Client: The target is a DNA polymerase IV (Family X)-like protein from Kosmotoga sp., and the binder is a 91-residue minibinder.

Target sequence: MEKNEKKTVSKLALVRQFEILARLLEIIRENPFKIRAYRFAARIIRNFPKDELNELDIKKLSELKGIGTAVVSKSLEFLEQGKISKLEEVKSLFPNSILKLSIETELPSKIISVLWKDYGIIKPESIVEFLEKHKDAFKIPESEKRKIKELLI

Starting binder: GEEEIEERLSAIQDRYEEEIEAFFLRYFRILAKMEAEGGGSPETRAELAAFRRDYAQVKEKLSIFGRLLDALIESDDPSEEVRALIEELEQ

Computed backbone of the complex, before any changes:
């Protein structure tokens, strides 16, 4: 039996887990009310007045902020295991280049959905080519475009 | 329709986010004072008692709100349960 150690996670790392989850669900066009719930949870957690959260802090989110048991359970998963099983499950639905694009860039989710789901584009060079072809229509900042190129080469 | 439910959810979430954050910040300020004072002055202990009374009055609504978030995450959209919870929170 492991000894009882006080473990913590970065608040902002936990927030990012729920923000990524909501973003990936939006890209695959999942239930918008579920996406809203995860985004709301991320906002509530961000307002917690500590930078590092232990188990007691996470449980206080349920009691004091009314975020429910689903979010608390996933937050405890992250504390204990460094990952959230639901998020890992959703990630497994993504082609590798689309996943990198989704997690590591600020591209609007709708652009990624169109590129992947409507046009079937998943190869790195084809992604870069598509975004370059439509850069004016999508209004992609030059810095973001450069980042995407470097990420996907 | 779904657009109506989206607007009602948005209004509920905004209202309860403000109330919840205010209670949360108040609670942590009281706890910080208690720690700094080595268990709390009579004034800080009175603040904690007042907070506990105020929290008791909103605890049920926070529980209902938590159930709403769980239903949104776990159920079909919009479920009968989600609609009932929204109506309860709007009262």
């Amino acid at each position: 039996m492991e000894k009882n150690e006080k473990k913590t996670v970065s608040k902002l790392a936990l927030v990012r887990q729920f923000e990524i989850l909501a973003r990936l669900l939006e890209i695959i066009r999942e239930n918008p009310f579920k996406i809203r719930a995860y985004r709301f949870a991320a906002r509530i957690i961000r307002n917690f007045p500590k930078d590092e959260l232990n188990e007691l802090d996470i449980k206080k989110l349920s009691e004091l902020k009314g975020i429910g048991t689903a979010v608390v359970s996933k937050s405890l998963e992250f504390l204990e295991q460094g990952k959230i099983s639901k998020l890992e499950e959703v990630k497994s639905l993504f082609p590798n280049s689309i996943l990198k694009l989704s997690i590591e860039t600020e591209l609007p989710s709708k652009i990624i959905s169109v590129l992947w789901k409507d046009y079937g584009i998943i190869k790195p060079e084809s992604i870069v080519e598509f975004l370059e072809k439509h850069k004016d229509a999508f209004k992609i900042p030059e810095s973001e475009k450069r980042k995407i190129k470097e990420l996907l080469i | 329709g779904e657009e109506e439910i989206e607007e009602r959810l948005s209004a509920i979430q905004d209202r309860y986010e403000e109330e919840i954050e205010a209670f949360f910040l108040r609670y942590f300020r009281i706890l910080a004072k208690m720690e700094a004072e080595g268990g709390g002055s009579p004034e800080t202990r009175a603040e904690l008692a007042a907070f506990r009374r105020d929290y008791a009055q909103v605890k049920e609504k926070l529980s209902i709100f938590g159930r709403l978030l769980d239903a949104l995450i776990e159920s079909d959209d919009p479920s009968e349960e989600v609609r009932a919870l929204i109506e309860e929170l709007e009262q």

What is the site like?

Consultant: The target's helices present hydrophobic Phe33, Phe40 and Ile44 beside positively charged Arg36 and Arg43, with a loop running from Leu64 to Gly68. Two binder helices lie across this surface. All structures and binding effects here are computed estimates that only experiments could confirm. Each variant is made from the template, the best design so far.

Client: Is I20V likely to make the binder stickier?

Consultant: No, predicted binding is about unchanged. In the first helix, the shorter valine rests against target Lys65 just as isoleucine does. The swap is not kept.

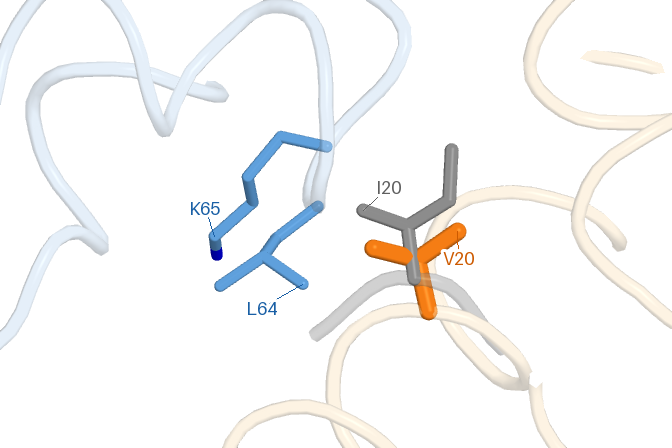
I20V near target Leu64 and Lys65, with the old side chain gray, the new one orange and target residues blue. Here and below, any dashes link polar atoms that lie close in one sampled model; the text counts only contacts that most of the models share.

Client: Is D70N likely to strengthen binding?

Consultant: Yes, the predicted gain is large. Both side chains, in the second helix, hydrogen-bond to target Thr69 and the backbone of Thr69 and Ala70. Asparagine may do so at less cost, since a neutral amide sheds water more easily than a carboxylate. Elsewhere, binder Asp14 gains a salt bridge to target Arg36. This becomes the template.

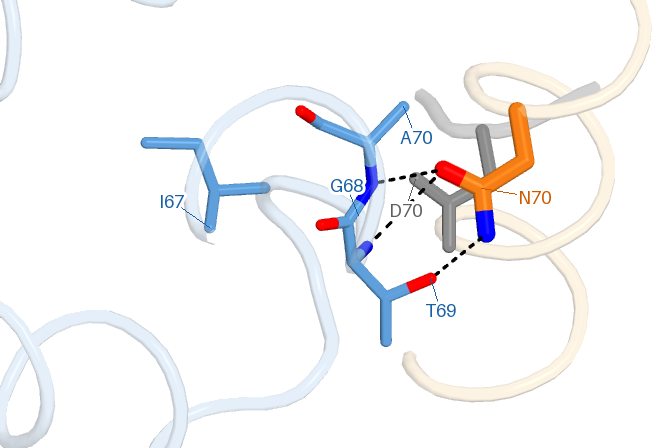
D70N beside target Ile67, Gly68, Thr69 and Ala70.

Client: Is the effect of E17W on affinity positive, negative or null?

Consultant: Negative, as modelled. Binder Glu17, in the first helix, lies against target Arg36 and Phe40 and pairs with the arginine's charge. Tryptophan touches both and adds target Ala37, but that apparently cannot repay the lost salt bridge.

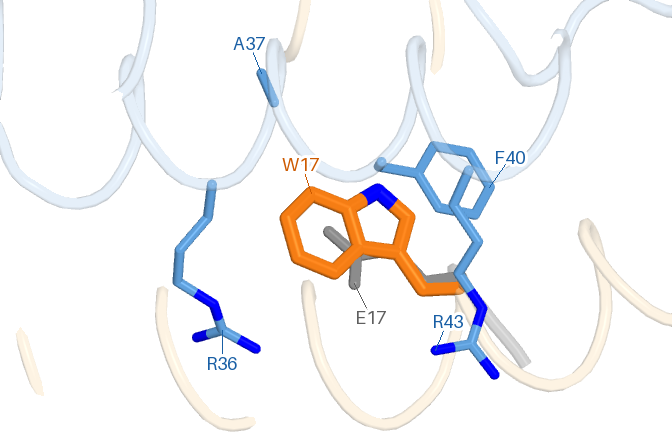
E17W among target Arg36, Ala37, Phe40 and Arg43.

Client: Does Q57K tend to improve or spoil binding?

Consultant: It seems to do neither in the predictions. Neither side chain at this second-helix position makes lasting contact with the target, and the template keeps glutamine.

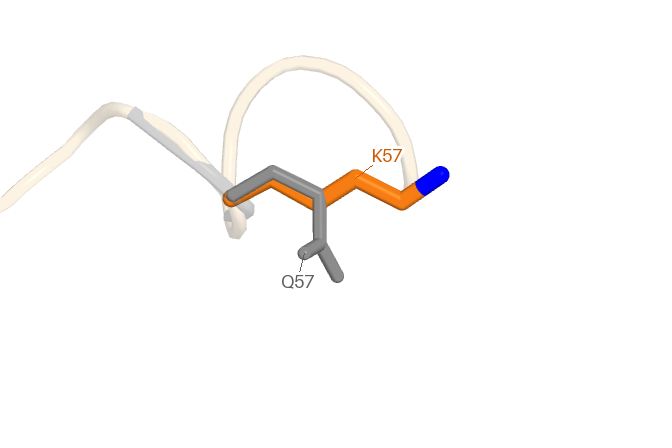
Q57K, with no target residue close enough to draw.

Client: Would E17R/F24N/E74R make the binder stickier?

Consultant: No, it is predicted to be far less sticky. The binder's new arginines forfeit salt bridges to target Arg36 and Lys74, and position 17 now brings positive charge near target Arg43. Binder Phe24, in the first helix, nestles among target Ile44, Leu61, Leu64 and Ile67, whereas asparagine reaches only Leu64. The binder shifts, and any of these swaps could contribute.

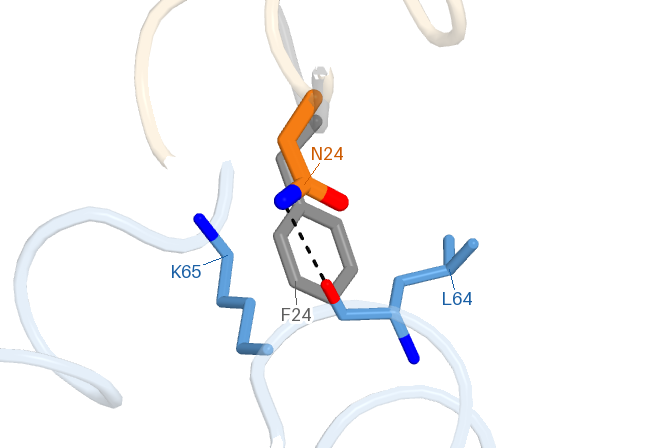
F24N near target Leu64 and Lys65, with the old binder overlaid on the new pose.

Client: Is E17W/F24V/L69F likely to strengthen binding?

Consultant: No, it is expected to weaken it. Binder Trp17 again gives up the salt bridge, while Val24 keeps most of the hydrophobic cluster but misses target Leu61. In the second helix, Phe69 retains target Phe40 and trades Ile67 for Ala37, Gly68 and Val71. E17W is unfavorable alone, so the other swaps' effects are unclear.

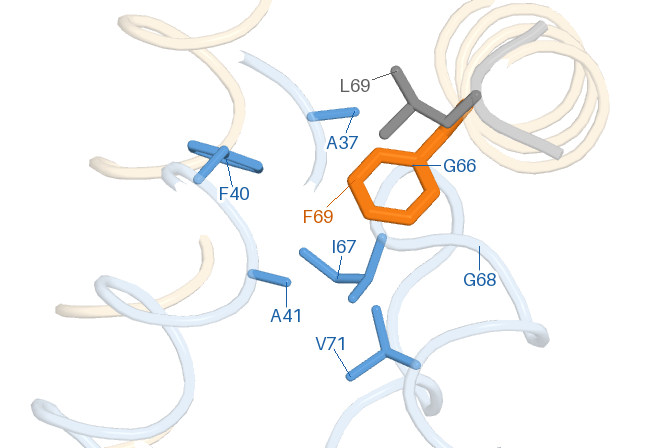
L69F among target Ala37, Phe40, Ala41, Gly66, Ile67, Gly68 and Val71.

Client: What is the effect of E17H/Y27Q/D76E on affinity?

Consultant: Strongly negative, by prediction. Binder His17 touches target Arg43 instead of pairing with Arg36. Replacing binder Tyr27 removes a hydrogen bond to target Glu63 and most contact with Leu64. Glu76, in a binder loop, gains a backbone hydrogen bond to target Asn31 but approaches the like charge of Glu30. The binder also moves, so no single cause stands out.

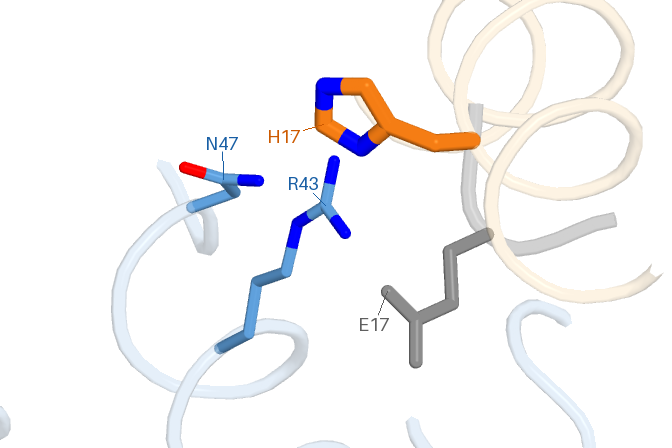
E17H near target Arg43 and Asn47, with the old binder overlaid on the new pose.

Client: Does E17V/F24K/L31M tend to improve or spoil binding?

Consultant: It spoils predicted binding badly. Binder Val17 touches target Phe40 and Arg43 but cannot form a salt bridge. Binder Lys24 leaves the hydrophobic cluster and only grazes target Asn47, plausibly because burying its charge is costly. Met31 loses leucine's faint contacts, and the binder settles differently.

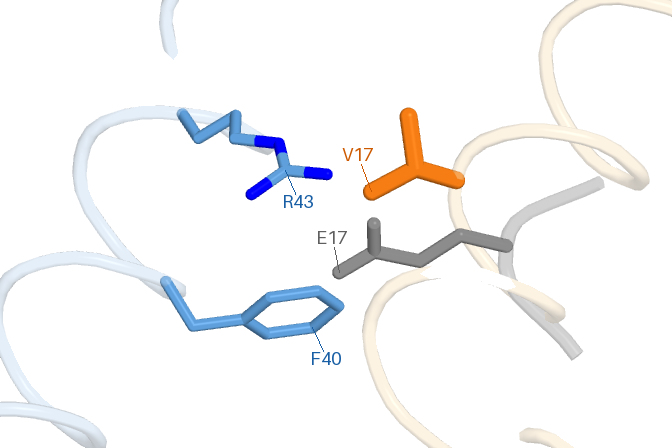
E17V near target Phe40 and Arg43, with the old binder overlaid on the new pose.

Client: Is F28W/F51Q/F65Y likely to make the binder stickier?

Consultant: No, computed binding is about the same. Like phenylalanine, binder Trp28 covers target Ile44, Asn47, Phe48, Pro49 and Leu61. In the second helix, Gln51 loosens contact with target Leu64, and Tyr65 remains peripheral. A new hydrogen bond from binder Glu21 to target Asn47 may offset some loss. The template stays.

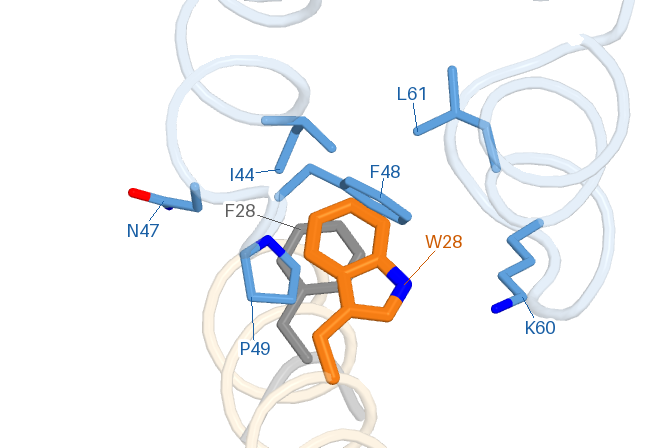
F28W against target Ile44, Asn47, Phe48, Pro49, Lys60 and Leu61.

Client: Would E21Q/K59P/L69Y strengthen binding?

Consultant: No, modelled binding weakens. Binder Gln21 reduces a salt bridge with target Arg43 to a hydrogen bond. Binder Pro59 loses contact with target Lys65 and may strain the second helix, since proline lacks a backbone hydrogen-bond donor. Binder Tyr69 exchanges target Ile67 for Ala37. Their shares cannot be separated.

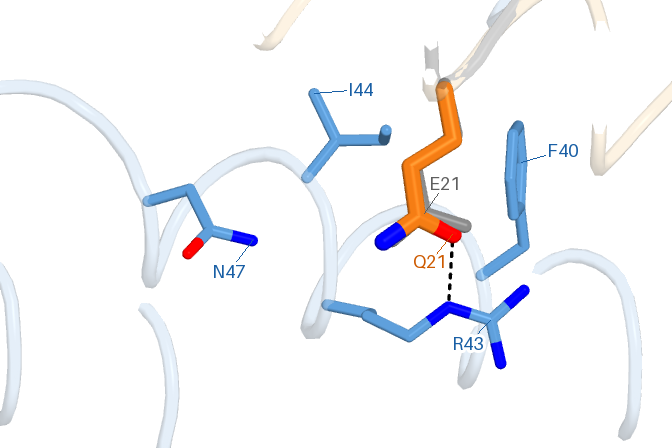
E21Q beside target Phe40, Arg43, Ile44 and Asn47.

Client: Is the effect of F51E positive, negative or null?

Consultant: Negative, with a large drop in predicted affinity. Binder Phe51 leans on target Leu64, whereas glutamate, a poor partner for leucine, finds no stable contact. Farther away, binder Glu17 loses its salt bridge to target Arg36, suggesting that the disturbance spreads.

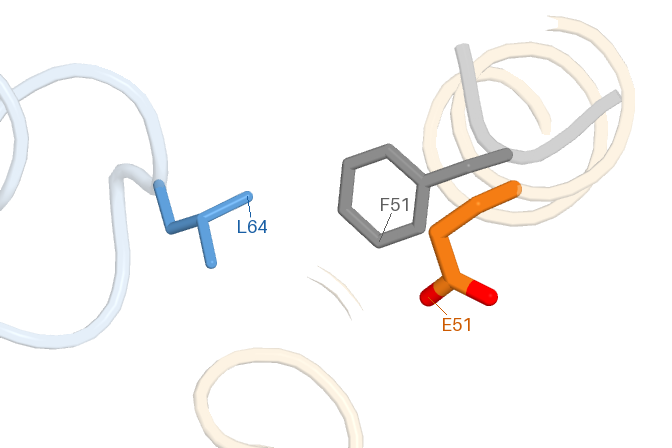
F51E near target Leu64.

Client: Does F28I tend to improve or spoil binding?

Consultant: It is predicted to spoil it. The ring at binder position 28, in the first helix, spans a broad target patch, of which isoleucine reaches only Pro49, and the binder shifts. Since tryptophan preserves that coverage, a large, flat side chain seems to suit it.

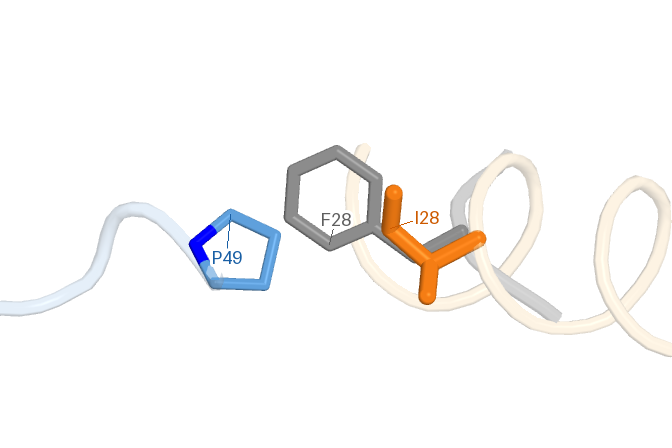
F28I near target Pro49, with the old binder overlaid on the new pose.

Client: Is F24H/F51Y/I73V likely to make the binder stickier?

Consultant: No, it is expected to be much less sticky. In a shifted pose, binder His24 leaves the hydrophobic cluster for target Phe48, Pro49 and Lys65, and binder Tyr51 only brushes target Leu64. Shortening binder Ile73 keeps target Tyr38 but loses Ala37 and Ala70. Poorer nonpolar packing at several places probably adds up.

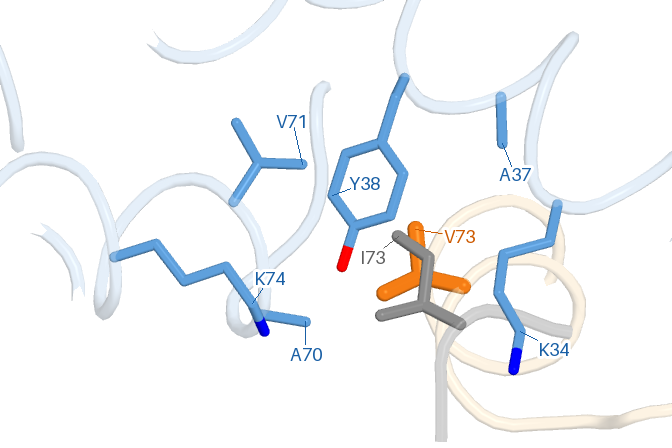
I73V among target Lys34, Ala37, Tyr38, Ala70, Val71 and Lys74.

Client: Is F65E/L69Y/E74Y likely to strengthen binding?

Consultant: No, computed binding is far weaker. Binder Tyr74 touches target Ala70 but sacrifices the salt bridge to Lys74. Binder Tyr69 again loses target Ile67, and Glu65 lacks even the light touch phenylalanine has on target Gly66. The lost charge pair may matter, but it is never tested alone.

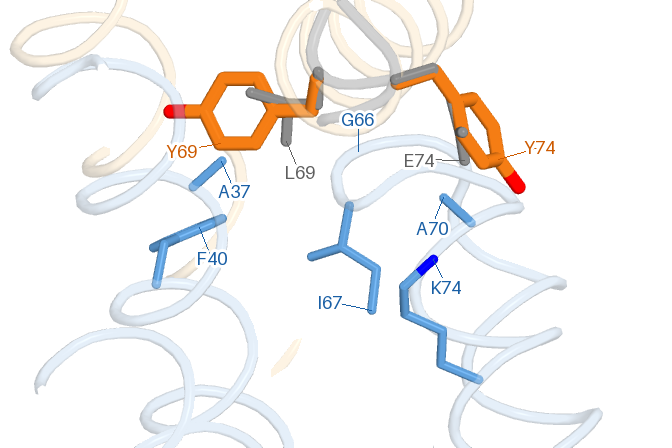
L69Y/E74Y near target Ala37, Phe40, Gly66, Ile67, Ala70 and Lys74.

Client: What is the effect of F51L on affinity?

Consultant: Strongly negative, as modelled. Leucine is hydrophobic yet fails to hold target Leu64. The binder moves, and its Asp14 and Glu17 lose contacts with target Arg36. Reach may matter here, although the glutamine-containing variant holds level with little contact, so packing is an incomplete explanation.

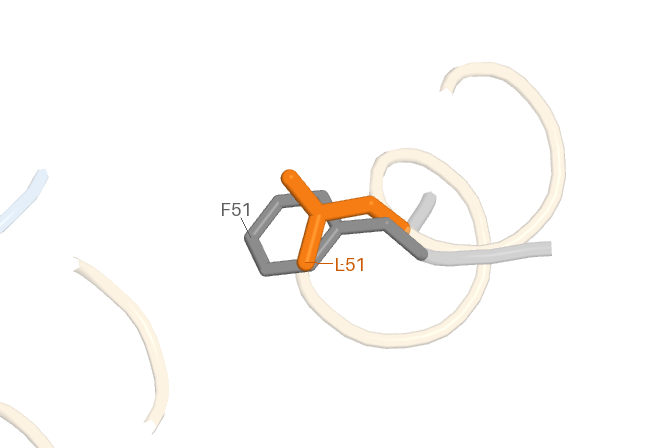
F51L, with the old binder overlaid on the new pose and no target residue close enough to draw.

Client: Does E6D/Q13M/A32G tend to improve or spoil binding?

Consultant: Neither, according to the predictions. Along the binder's first helix, Asp6 still touches target Phe33, while Met13 keeps target Phe33 and Arg36 without glutamine's hydrogen bond. Binder Gly32 scarcely reaches target Pro49. Enough packing apparently survives, but these swaps are not kept.

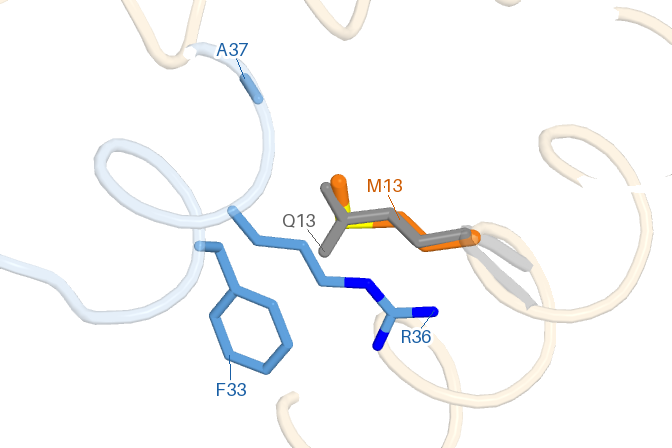
Q13M beside target Phe33, Arg36 and Ala37.

Client: Would E6D/S10N/F28I make the binder stickier?

Consultant: No, it is predicted to be less sticky. Target Arg36 gains a salt bridge from binder Asp6 and a hydrogen bond from Asn10, but loses its bridge to binder Asp14 as the pose changes. Binder Ile28 again reaches only target Pro49, and the new polar contacts do not appear to compensate.

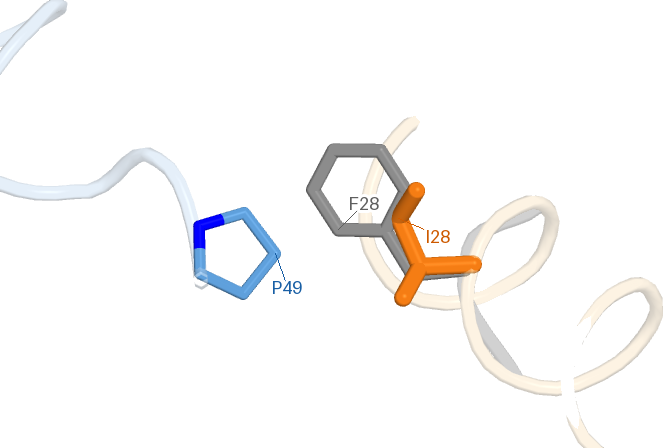
F28I beside target Pro49, with the old binder overlaid on the new pose.

Client: Is E19L/L62F/S63A likely to strengthen binding?

Consultant: Yes, predicted binding improves. In the binder's second helix, Leu62 only skims the target loop, whereas Phe62 rests on target Lys65 and forms a backbone-to-backbone hydrogen bond with Gly66. Binder Ala63 keeps serine's contact with that lysine, and Leu19 stays off the target. Closer seating on the loop or steadier helices could explain the gain, though no swap is isolated. All three enter the template.

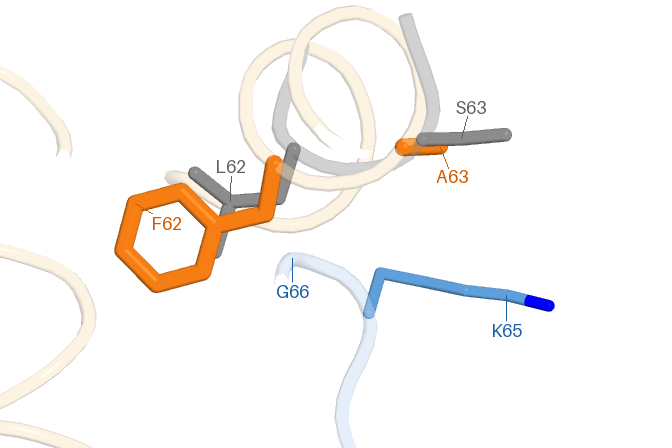
L62F/S63A beside target Lys65 and Gly66.

Client: Which design is best overall?

Consultant: The one carrying E19L/L62F/S63A/D70N. It is predicted to bind far better than the start, and its interface is modelled with confidence.

Final binder: GEEEIEERLSAIQDRYEELIEAFFLRYFRILAKMEAEGGGSPETRAELAAFRRDYAQVKEKFAIFGRLLNALIESDDPSEEVRALIEELEQ

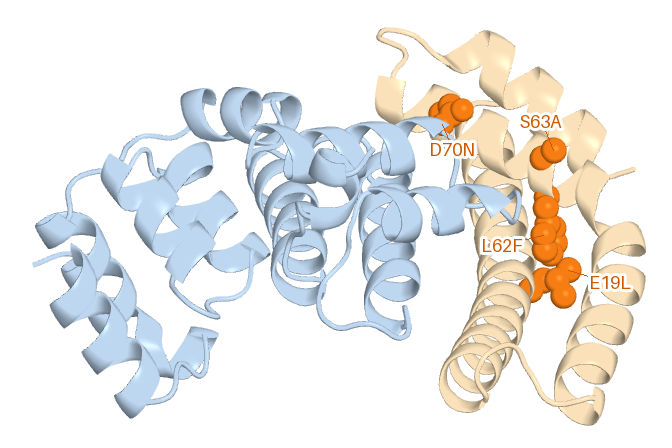
The final complex, with the target pale blue, the binder pale orange and side chains that differ from the start as orange spheres.

Client: What does this target want from a binder?

Consultant: The predictions favor a hydrophobic center, with binder Phe24 in the target's Ile44, Leu61, Leu64 and Ile67 cluster, a broad aromatic at position 28, and Phe51 against target Leu64. Binder Leu69 and Ile73 extend that packing toward target Ala37.

Around it, they favor acidic binder residues facing positive charges: Asp14, Glu17 and Glu21 for target Arg36 and Arg43, and Glu74 for target Lys74. Along the target's Lys65 to Ala70 stretch, they favor backbone hydrogen bonds from binder Phe62 and neutral Asn70, the clearest single gain.

They disfavor losing the acid at binder position 17, isoleucine at 28, and leucine or glutamate at 51. Polar residues at 24, tyrosine at 69 and replacing Glu74 also look unfavorable, though that evidence comes only from combined swaps.